# Nanobody swaps against a tail protein from a viral metagenome

A methionine on one strand of the target lies between an alanine and a phenylalanine of the starting nanobody. The target is a tail protein from a viral metagenome, possibly a single domain of it, and the binder is a 112-residue nanobody (VHH). All structures and effects on binding described here come from a prediction model, not from laboratory tests.

Target sequence: MATALNTSTYDLLNSQIQAILKTYAQTALITIYSDADGNNVVTDSHGPIKDRQAMSVSYTKSYLGADGTPTSPYLEIFFLDGSTFTEIFKTVDNEHEFWYTLSTGTIKTLSF

Starting nanobody: EVQLVESGGGLVQAGGSLRLSCVASGITVEDSALAWYRQPPGNERDWVATIFRGLTALADSVKGRFTVSRDNAKNTLYLQMNSLEPEDTATYYCWDQFGKIWGQGTLVTVSS

This is the structural model for those sequences.
Amino acid sequence: MATALNTSTYDLLNSQIQAILKTYAQTALITIYSDADGNNVVTDSHGPIKDRQAMSVSYTKSYLGADGTPTSPYLEIFFLDGSTFTEIFKTVDNEHEFWYTLSTGTIKTLSF
Amino acid sequence: EVQLVESGGGLVQAGGSLRLSCVASGITVEDSALAWYRQPPGNERDWVATIFRGLTALADSVKGRFTVSRDNAKNTLYLQMNSLEPEDTATYYCWDQFGKIWGQGTLVTVSS
Repeated sequence: MATALNTSTYDLLNSQIQAILKTYAQTALITIYSDADGNNVVTDSHGPIKDRQAMSVSYTKSYLGADGTPTSPYLEIFFLDGSTFTEIFKTVDNEHEFWYTLSTGTIKTLSF
Repeated sequence: EVQLVESGGGLVQAGGSLRLSCVASGITVEDSALAWYRQPPGNERDWVATIFRGLTALADSVKGRFTVSRDNAKNTLYLQMNSLEPEDTATYYCWDQFGKIWGQGTLVTVSS
């Protein structure tokens, strides 16, 4: 039903978003859930993350900080409305707390 | 090297209009995700508008008053601001979402 949002899925998600965005008059719509069954839509300061227009996904690897302590890896989803969704992972577990659905919408106004 | 240069700011009375420009070099505005942000005096930067691949989005506080557009031939991003209010007073910044580059900003002051 909903797809896990983690280090195994983010690159495919980003590729799917880019493919949608290359198609005339289409937009990528993402909903973020806090459960695998899709019962609980995540809310941020811009409201529920439901059918929100996405631009891209990026992943930042863990790196060693100045004190030798590894930073946590994370992914970010950038939305057209200026919001960003962030999921932070433990370095070794690929644990995830969020799931997503992706759909295709049609824009009503085009810029050329 | 990517550069974003804003212009068009100034002093205007409430109810007035201004058009801001952001001239880009080192990137192609047609292929970029570009945004306007504003920073009111003493406050954080707030998202105002985004344009990407025929998609546009505006913050709720400016919908119906502001329009974002681009001119690909001039490699320029625009923000048309109408029905200006004193709360629109801010330094306005152009932002390249994918390149993570800020412009220098242009000050808009709206007097009552």

Residues are numbered sequentially along each chain, not by an antibody scheme. In the starting model, binder A33 in CDR1 rests on that methionine, target M55. In CDR2, F52 meets target L21 and M55, while T50, L55 and A57 gather around target L80. Framework W47 covers target D81 and G82, and in CDR3, Q97 and F98 touch target F78 and S56, respectively.

Each round makes one swap in the baseline, the best design up to that point, and is judged against it.

## CDR2 and the surface around target L80 and M55

Predicted binding strength for the I51A variant seems about level with the baseline. Binder I51 only grazes target S111, and alanine has no consistent contact with the target. The larger side chain appears to contribute little to the interface. The swap is not carried forward.

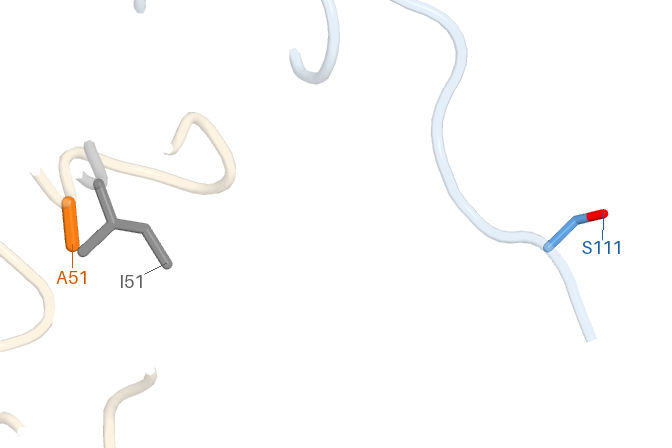
Swap I51A near target S111, with the old side chain in gray, the new one in orange and target residues in blue. In every panel, a dashed line is a polar contact in that particular model; the discussion ignores those that don't recur across predictions.

The L55V variant's modelled grip on the target is looser than before. Binder L55 lies against target L80 and I107, both nonpolar loop residues. With valine, the model cannot place the binder reliably. Valine is also hydrophobic, but it is shorter and branches nearer the backbone, so it may lack the reach to cover this patch. L55 stays.

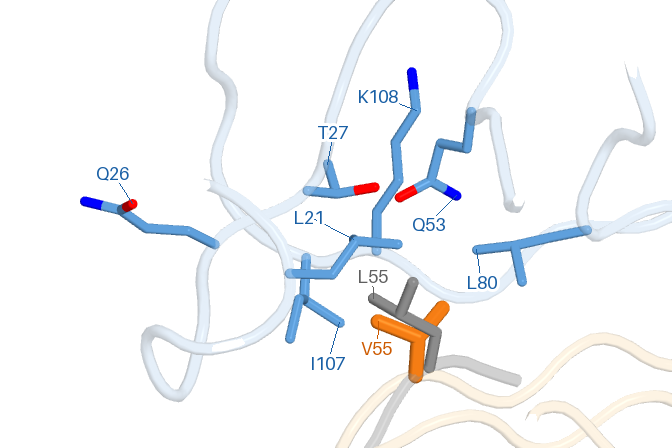
Swap L55V with target L21, Q26, T27, Q53, L80, I107 and K108.

As a result of F52Q, predicted affinity decreases sharply. The ring of binder F52 spans target L21, on a helix, and M55, on a strand. The glutamine variant has no dependable binding arrangement to inspect, but a flexible polar amide is plausibly a poor substitute for a flat ring against these nonpolar side chains. The swap is discarded.

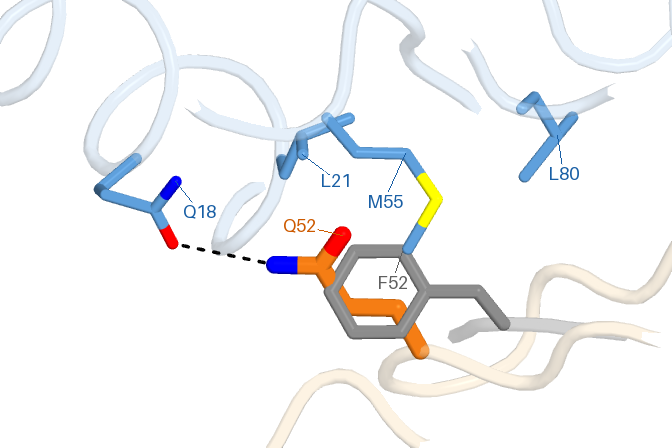
Swap F52Q with target Q18, L21, M55 and L80.

Computed binding strength for the T50A variant seems lower than for the baseline. Binder T50 both leans on target L80 and forms a hydrogen bond to its backbone. Alanine has no hydroxyl and less bulk, and the variant's position on the target is uncertain. The result cannot separate the loss of polar bonding from the loss of packing. T50 is retained.

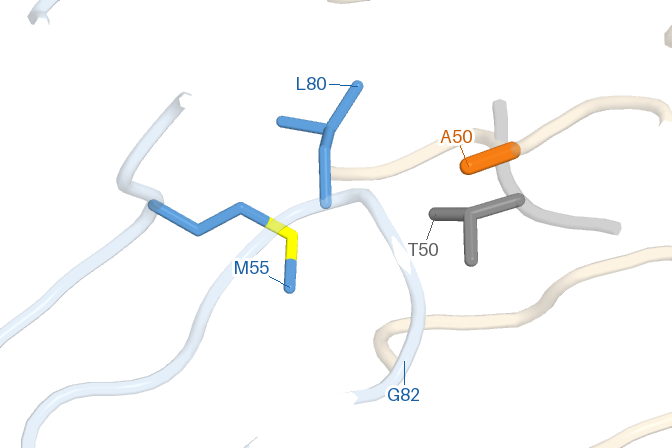
Swap T50A with target M55, L80 and G82.

The F52M variant's predicted grip is far looser than the baseline's. Methionine preserves the nonpolar character that F52 presents to target L21 and M55, yet no trustworthy complex emerges. Together with F52Q, this suggests that hydrophobicity alone is insufficient and that the shape and rigidity of the ring matter. The baseline is unchanged.

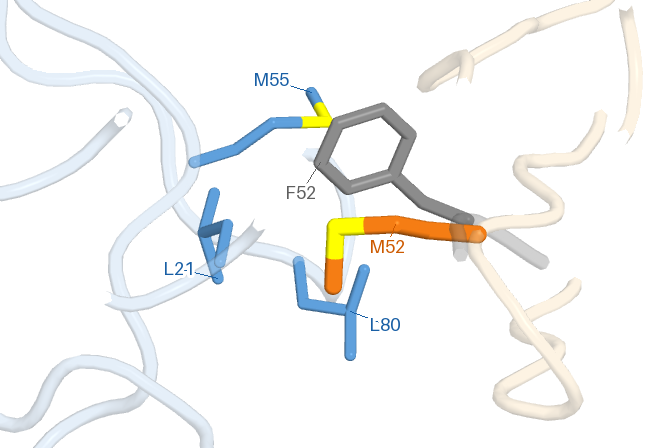
Swap F52M with target L21, M55 and L80.

With F52Y, predicted affinity increases. Tyrosine keeps the packing against target L21 and M55 and adds a hydrogen bond to target Q18, on the helix. The likely advantage is that the ring still covers the nonpolar surface while its hydroxyl finds a polar partner at the edge. The F52Y variant becomes the baseline.

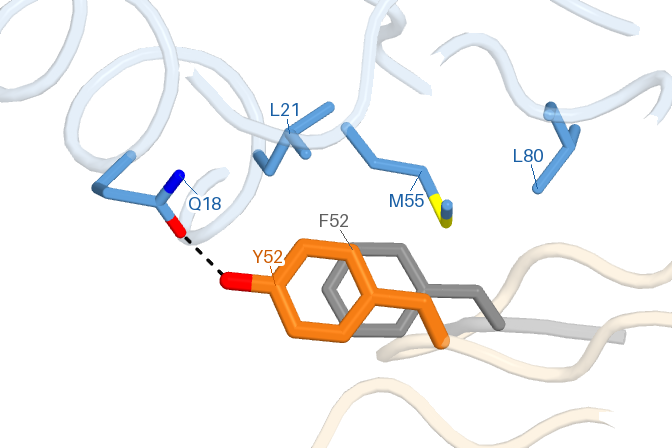
Swap F52Y with target Q18, L21, M55 and L80.

## The strand face and its neighboring loop and helix

Modelled binding strength for the Q97D variant seems far lower than for the baseline. Binder Q97, in CDR3, rests against target F78, and with aspartate the model settles on no convincing placement. Aspartate is shorter and negatively charged, and shedding its water to sit beside an aromatic ring is probably costly. The swap is dropped.

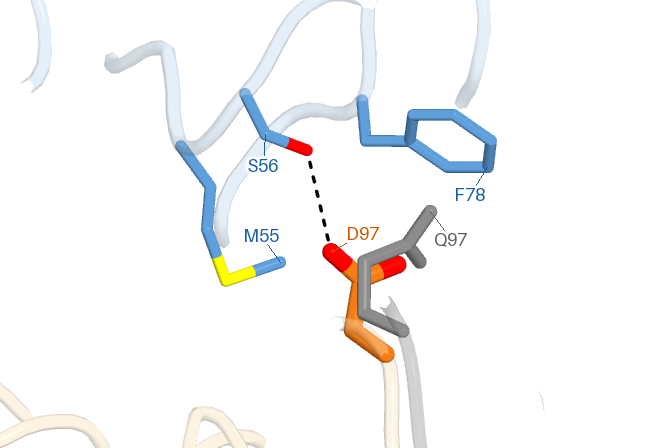
Swap Q97D with target M55, S56 and F78.

The G54D variant's grip on the target is predicted to be tighter than before. Binder G54, in CDR2, has no lasting contact, whereas aspartate lies against target Y24 and forms a hydrogen bond to the backbone of target A25. A backbone partner may accommodate this small polar residue in a way that the surface near F78 does not. G54D joins F52Y in the baseline.

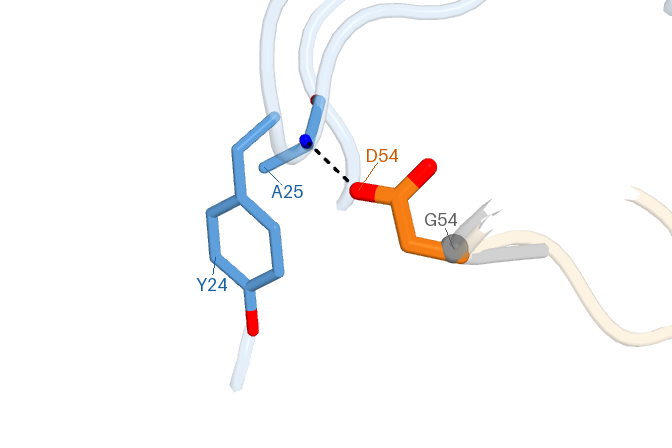
Swap G54D with target Y24 and A25.

As a result of Y52F, which restores the original ring while keeping D54, computed affinity decreases. Phenylalanine still touches target M55, but the hydrogen bond to Q18 and the packing on L21 are gone. Nearby, binder R53 loses target L21, and binder L55 loses target T27. Since only the hydroxyl differs, it may help seat the surrounding loop as well as make its own bond. Y52 stays.

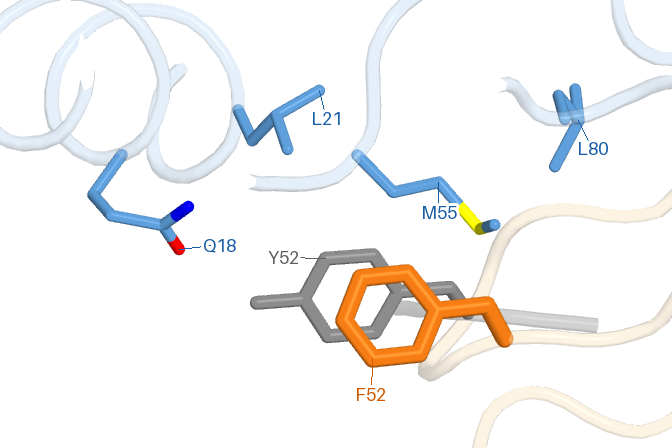
Swap Y52F with target Q18, L21, M55 and L80.

Predicted binding strength for the A33W variant seems much lower than for the baseline. The methyl group of binder A33 already reaches target M55, and the tryptophan variant cannot be positioned with confidence. An indole ring is probably too large for the space and keeps the surfaces from closing. The swap is not adopted.

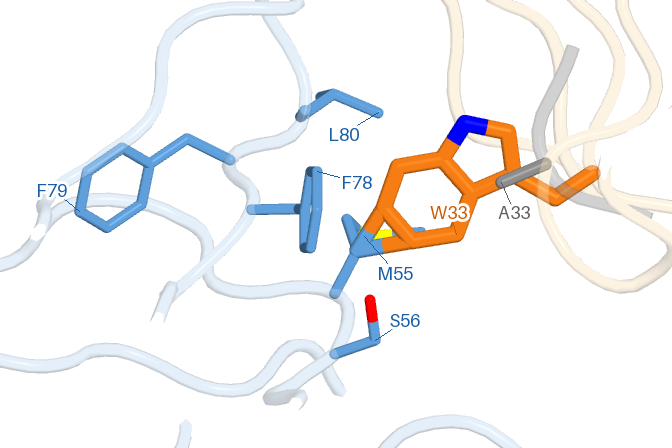
Swap A33W with target M55, S56, F78, F79 and L80.

The Q97F variant's computed grip is tighter than the baseline's. Where glutamine touches only target F78, phenylalanine packs against M55, F78 and G82. The ordering of phenylalanine over glutamine over aspartate fits a largely nonpolar site that has room for a ring and tolerates negative charge poorly. Q97F is carried forward with F52Y/G54D.

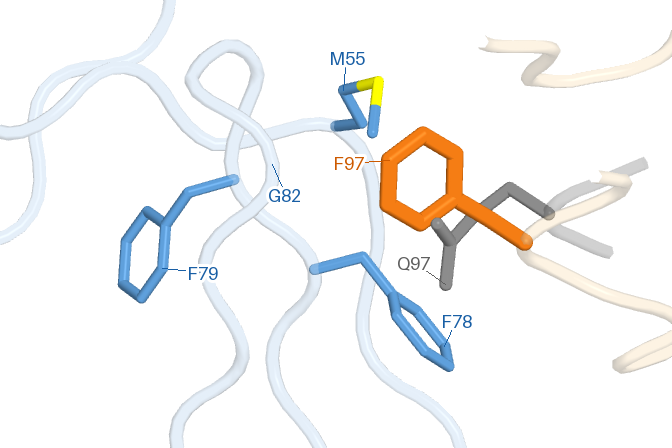
Swap Q97F with target M55, F78, F79 and G82.

## Side chains facing target L80, L21 and M55

With A57L, modelled affinity decreases steeply. Binder A57, in CDR2, sits against target L80, and leucine keeps that contact while also reaching target L110. The contacts alone do not explain the loss. Crowding is one possibility, and the round shows that added nonpolar contact need not improve a prediction. A57 is retained.

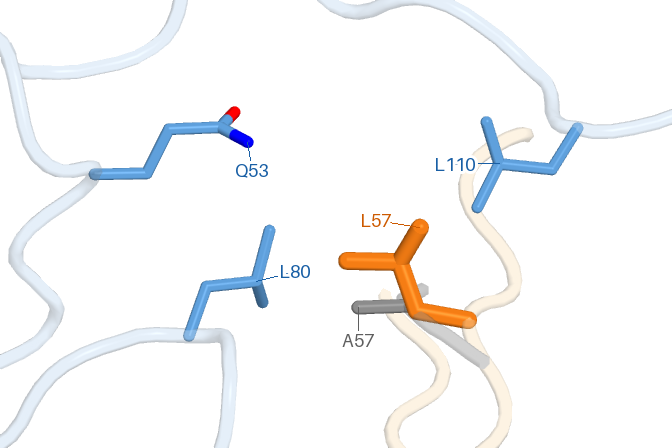
Swap A57L with target Q53, L80 and L110.

Expected binding strength for the Y52N variant seems far below that of the baseline. Asparagine still touches target L21 and M55, but it loses the hydrogen bond to Q18, and the binder shifts on the target. Binder A33 and T50 come away from target M55, and framework Y37 loses its hydrogen bond to the backbone of target G82.

In the shifted arrangement, binder F97 gains contact with target S56, and binder F98 meets target Q18 through packing and a backbone hydrogen bond. These gains evidently do not compensate. As with glutamine and methionine, the result suggests that position 52 needs a ring to hold the binder in register. Y52 remains in the baseline.

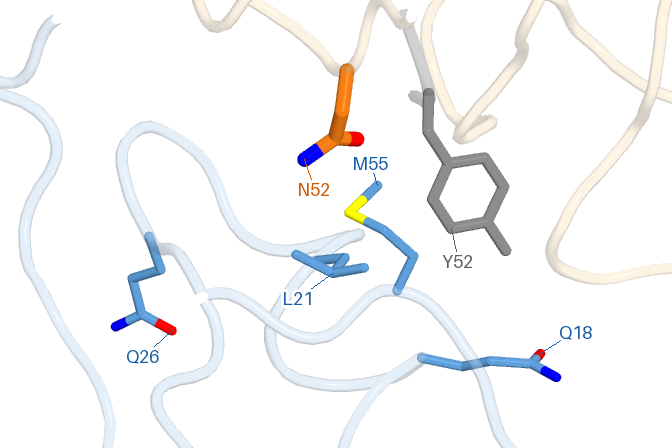
Swap Y52N with target Q18, L21, Q26 and M55.

The A33G variant's predicted grip is not appreciably tighter or looser than before. Without the methyl group, binder position 33 only brushes target M55, and binder D54 also loses its packing on target Y24. Set beside A33W, this implies that staying small matters more here than the methyl contact does. The baseline keeps A33.

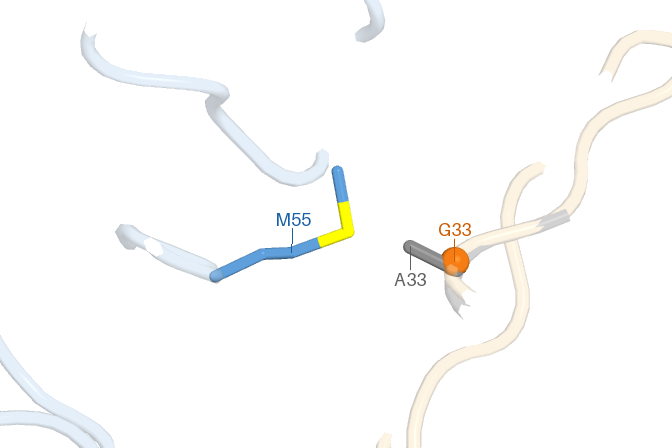
Swap A33G with target M55.

## Charged binder residues at the helix and strands

After R53L, predicted affinity roughly holds. Binder R53, in CDR2, forms a hydrogen bond to target Q18 and lies along L21. Leucine gives up the bond but keeps L21 and adds target K22, while binder D54 again loses contact with target Y24. New packing may offset the lost interactions, or these may simply contribute little. R53 stays.

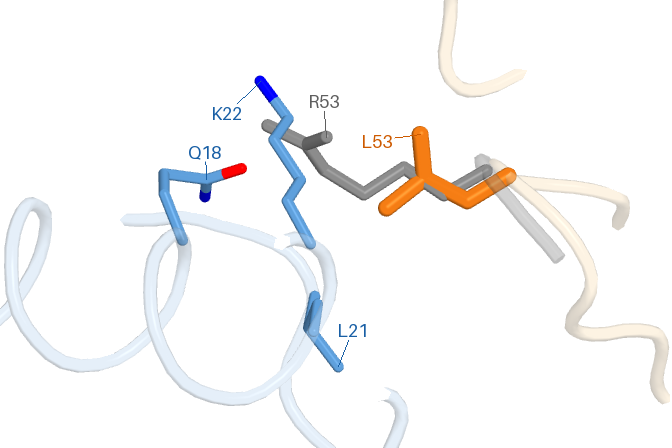
Swap R53L with target Q18, L21 and K22.

Computed binding strength for the K100Y variant seems far lower than for the baseline. Binder K100, in CDR3, makes a salt bridge with target E76 and a hydrogen bond to target Y74. Tyrosine has no stable contact with the target, and the binder adopts a different orientation. The long, positively charged lysine probably helps anchor this side of the interface, which a neutral ring cannot do in the same way. The swap is discarded.

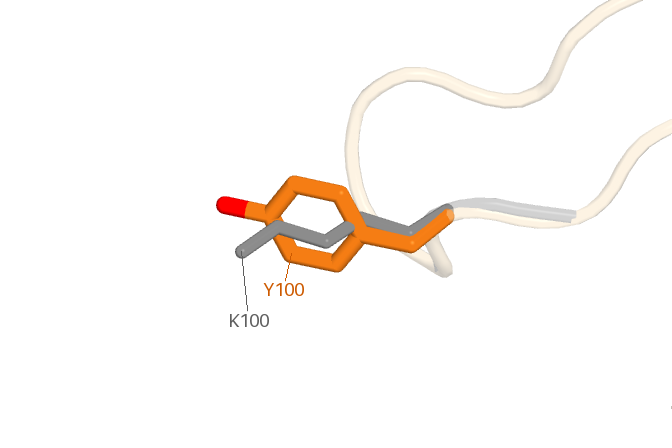
Swap K100Y, with the old binder laid onto the new pose and no target residue close enough to be drawn.

## The assembled interface

The best design overall is F52Y/G54D/Q97F. It is predicted to bind far better than the starting nanobody, although confidence in its modelled interface is only moderate. In this model, binder D54 touches target Y24, but the hydrogen bond to A25 seen when it was introduced is not evident.

Final nanobody: EVQLVESGGGLVQAGGSLRLSCVASGITVEDSALAWYRQPPGNERDWVATIYRDLTALADSVKGRFTVSRDNAKNTLYLQMNSLEPEDTATYYCWDFFGKIWGQGTLVTVSS

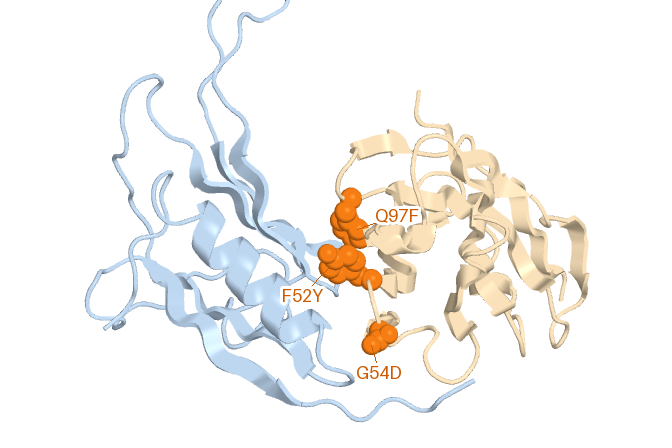
The whole final complex, with the target in pale blue, the binder in pale orange and the side chains that differ from the start as orange spheres.

## What the predictions favor

The predictions favor close, well-fitted coverage of the nonpolar surface formed by target L21, M55, F78 and L80. Binder position 52 does best with tyrosine, whose ring spans L21 and M55 while its hydroxyl reaches Q18. Position 97 favors phenylalanine against M55, F78 and G82, and position 55 prefers leucine to valine beside L80 and I107.

Polar groups are favored where they have a defined partner: binder T50 at the backbone of target L80, and binder K100 at target Y74 and E76. Aspartate improves on glycine at position 54, although its contact with target Y24 can be lost at little predicted cost. Binder Y37, W47 and F98 also contact the target, but no swap tests them. Position 51 tolerates alanine, and position 53 tolerates leucine.

The changes to avoid, according to the model, are added bulk at binder positions 33 and 57, loss of the ring at 52, negative charge at 97, and trimming of T50 or L55. Replacing K100 with tyrosine, and so losing its charge pairing with target E76, is also strongly disfavored.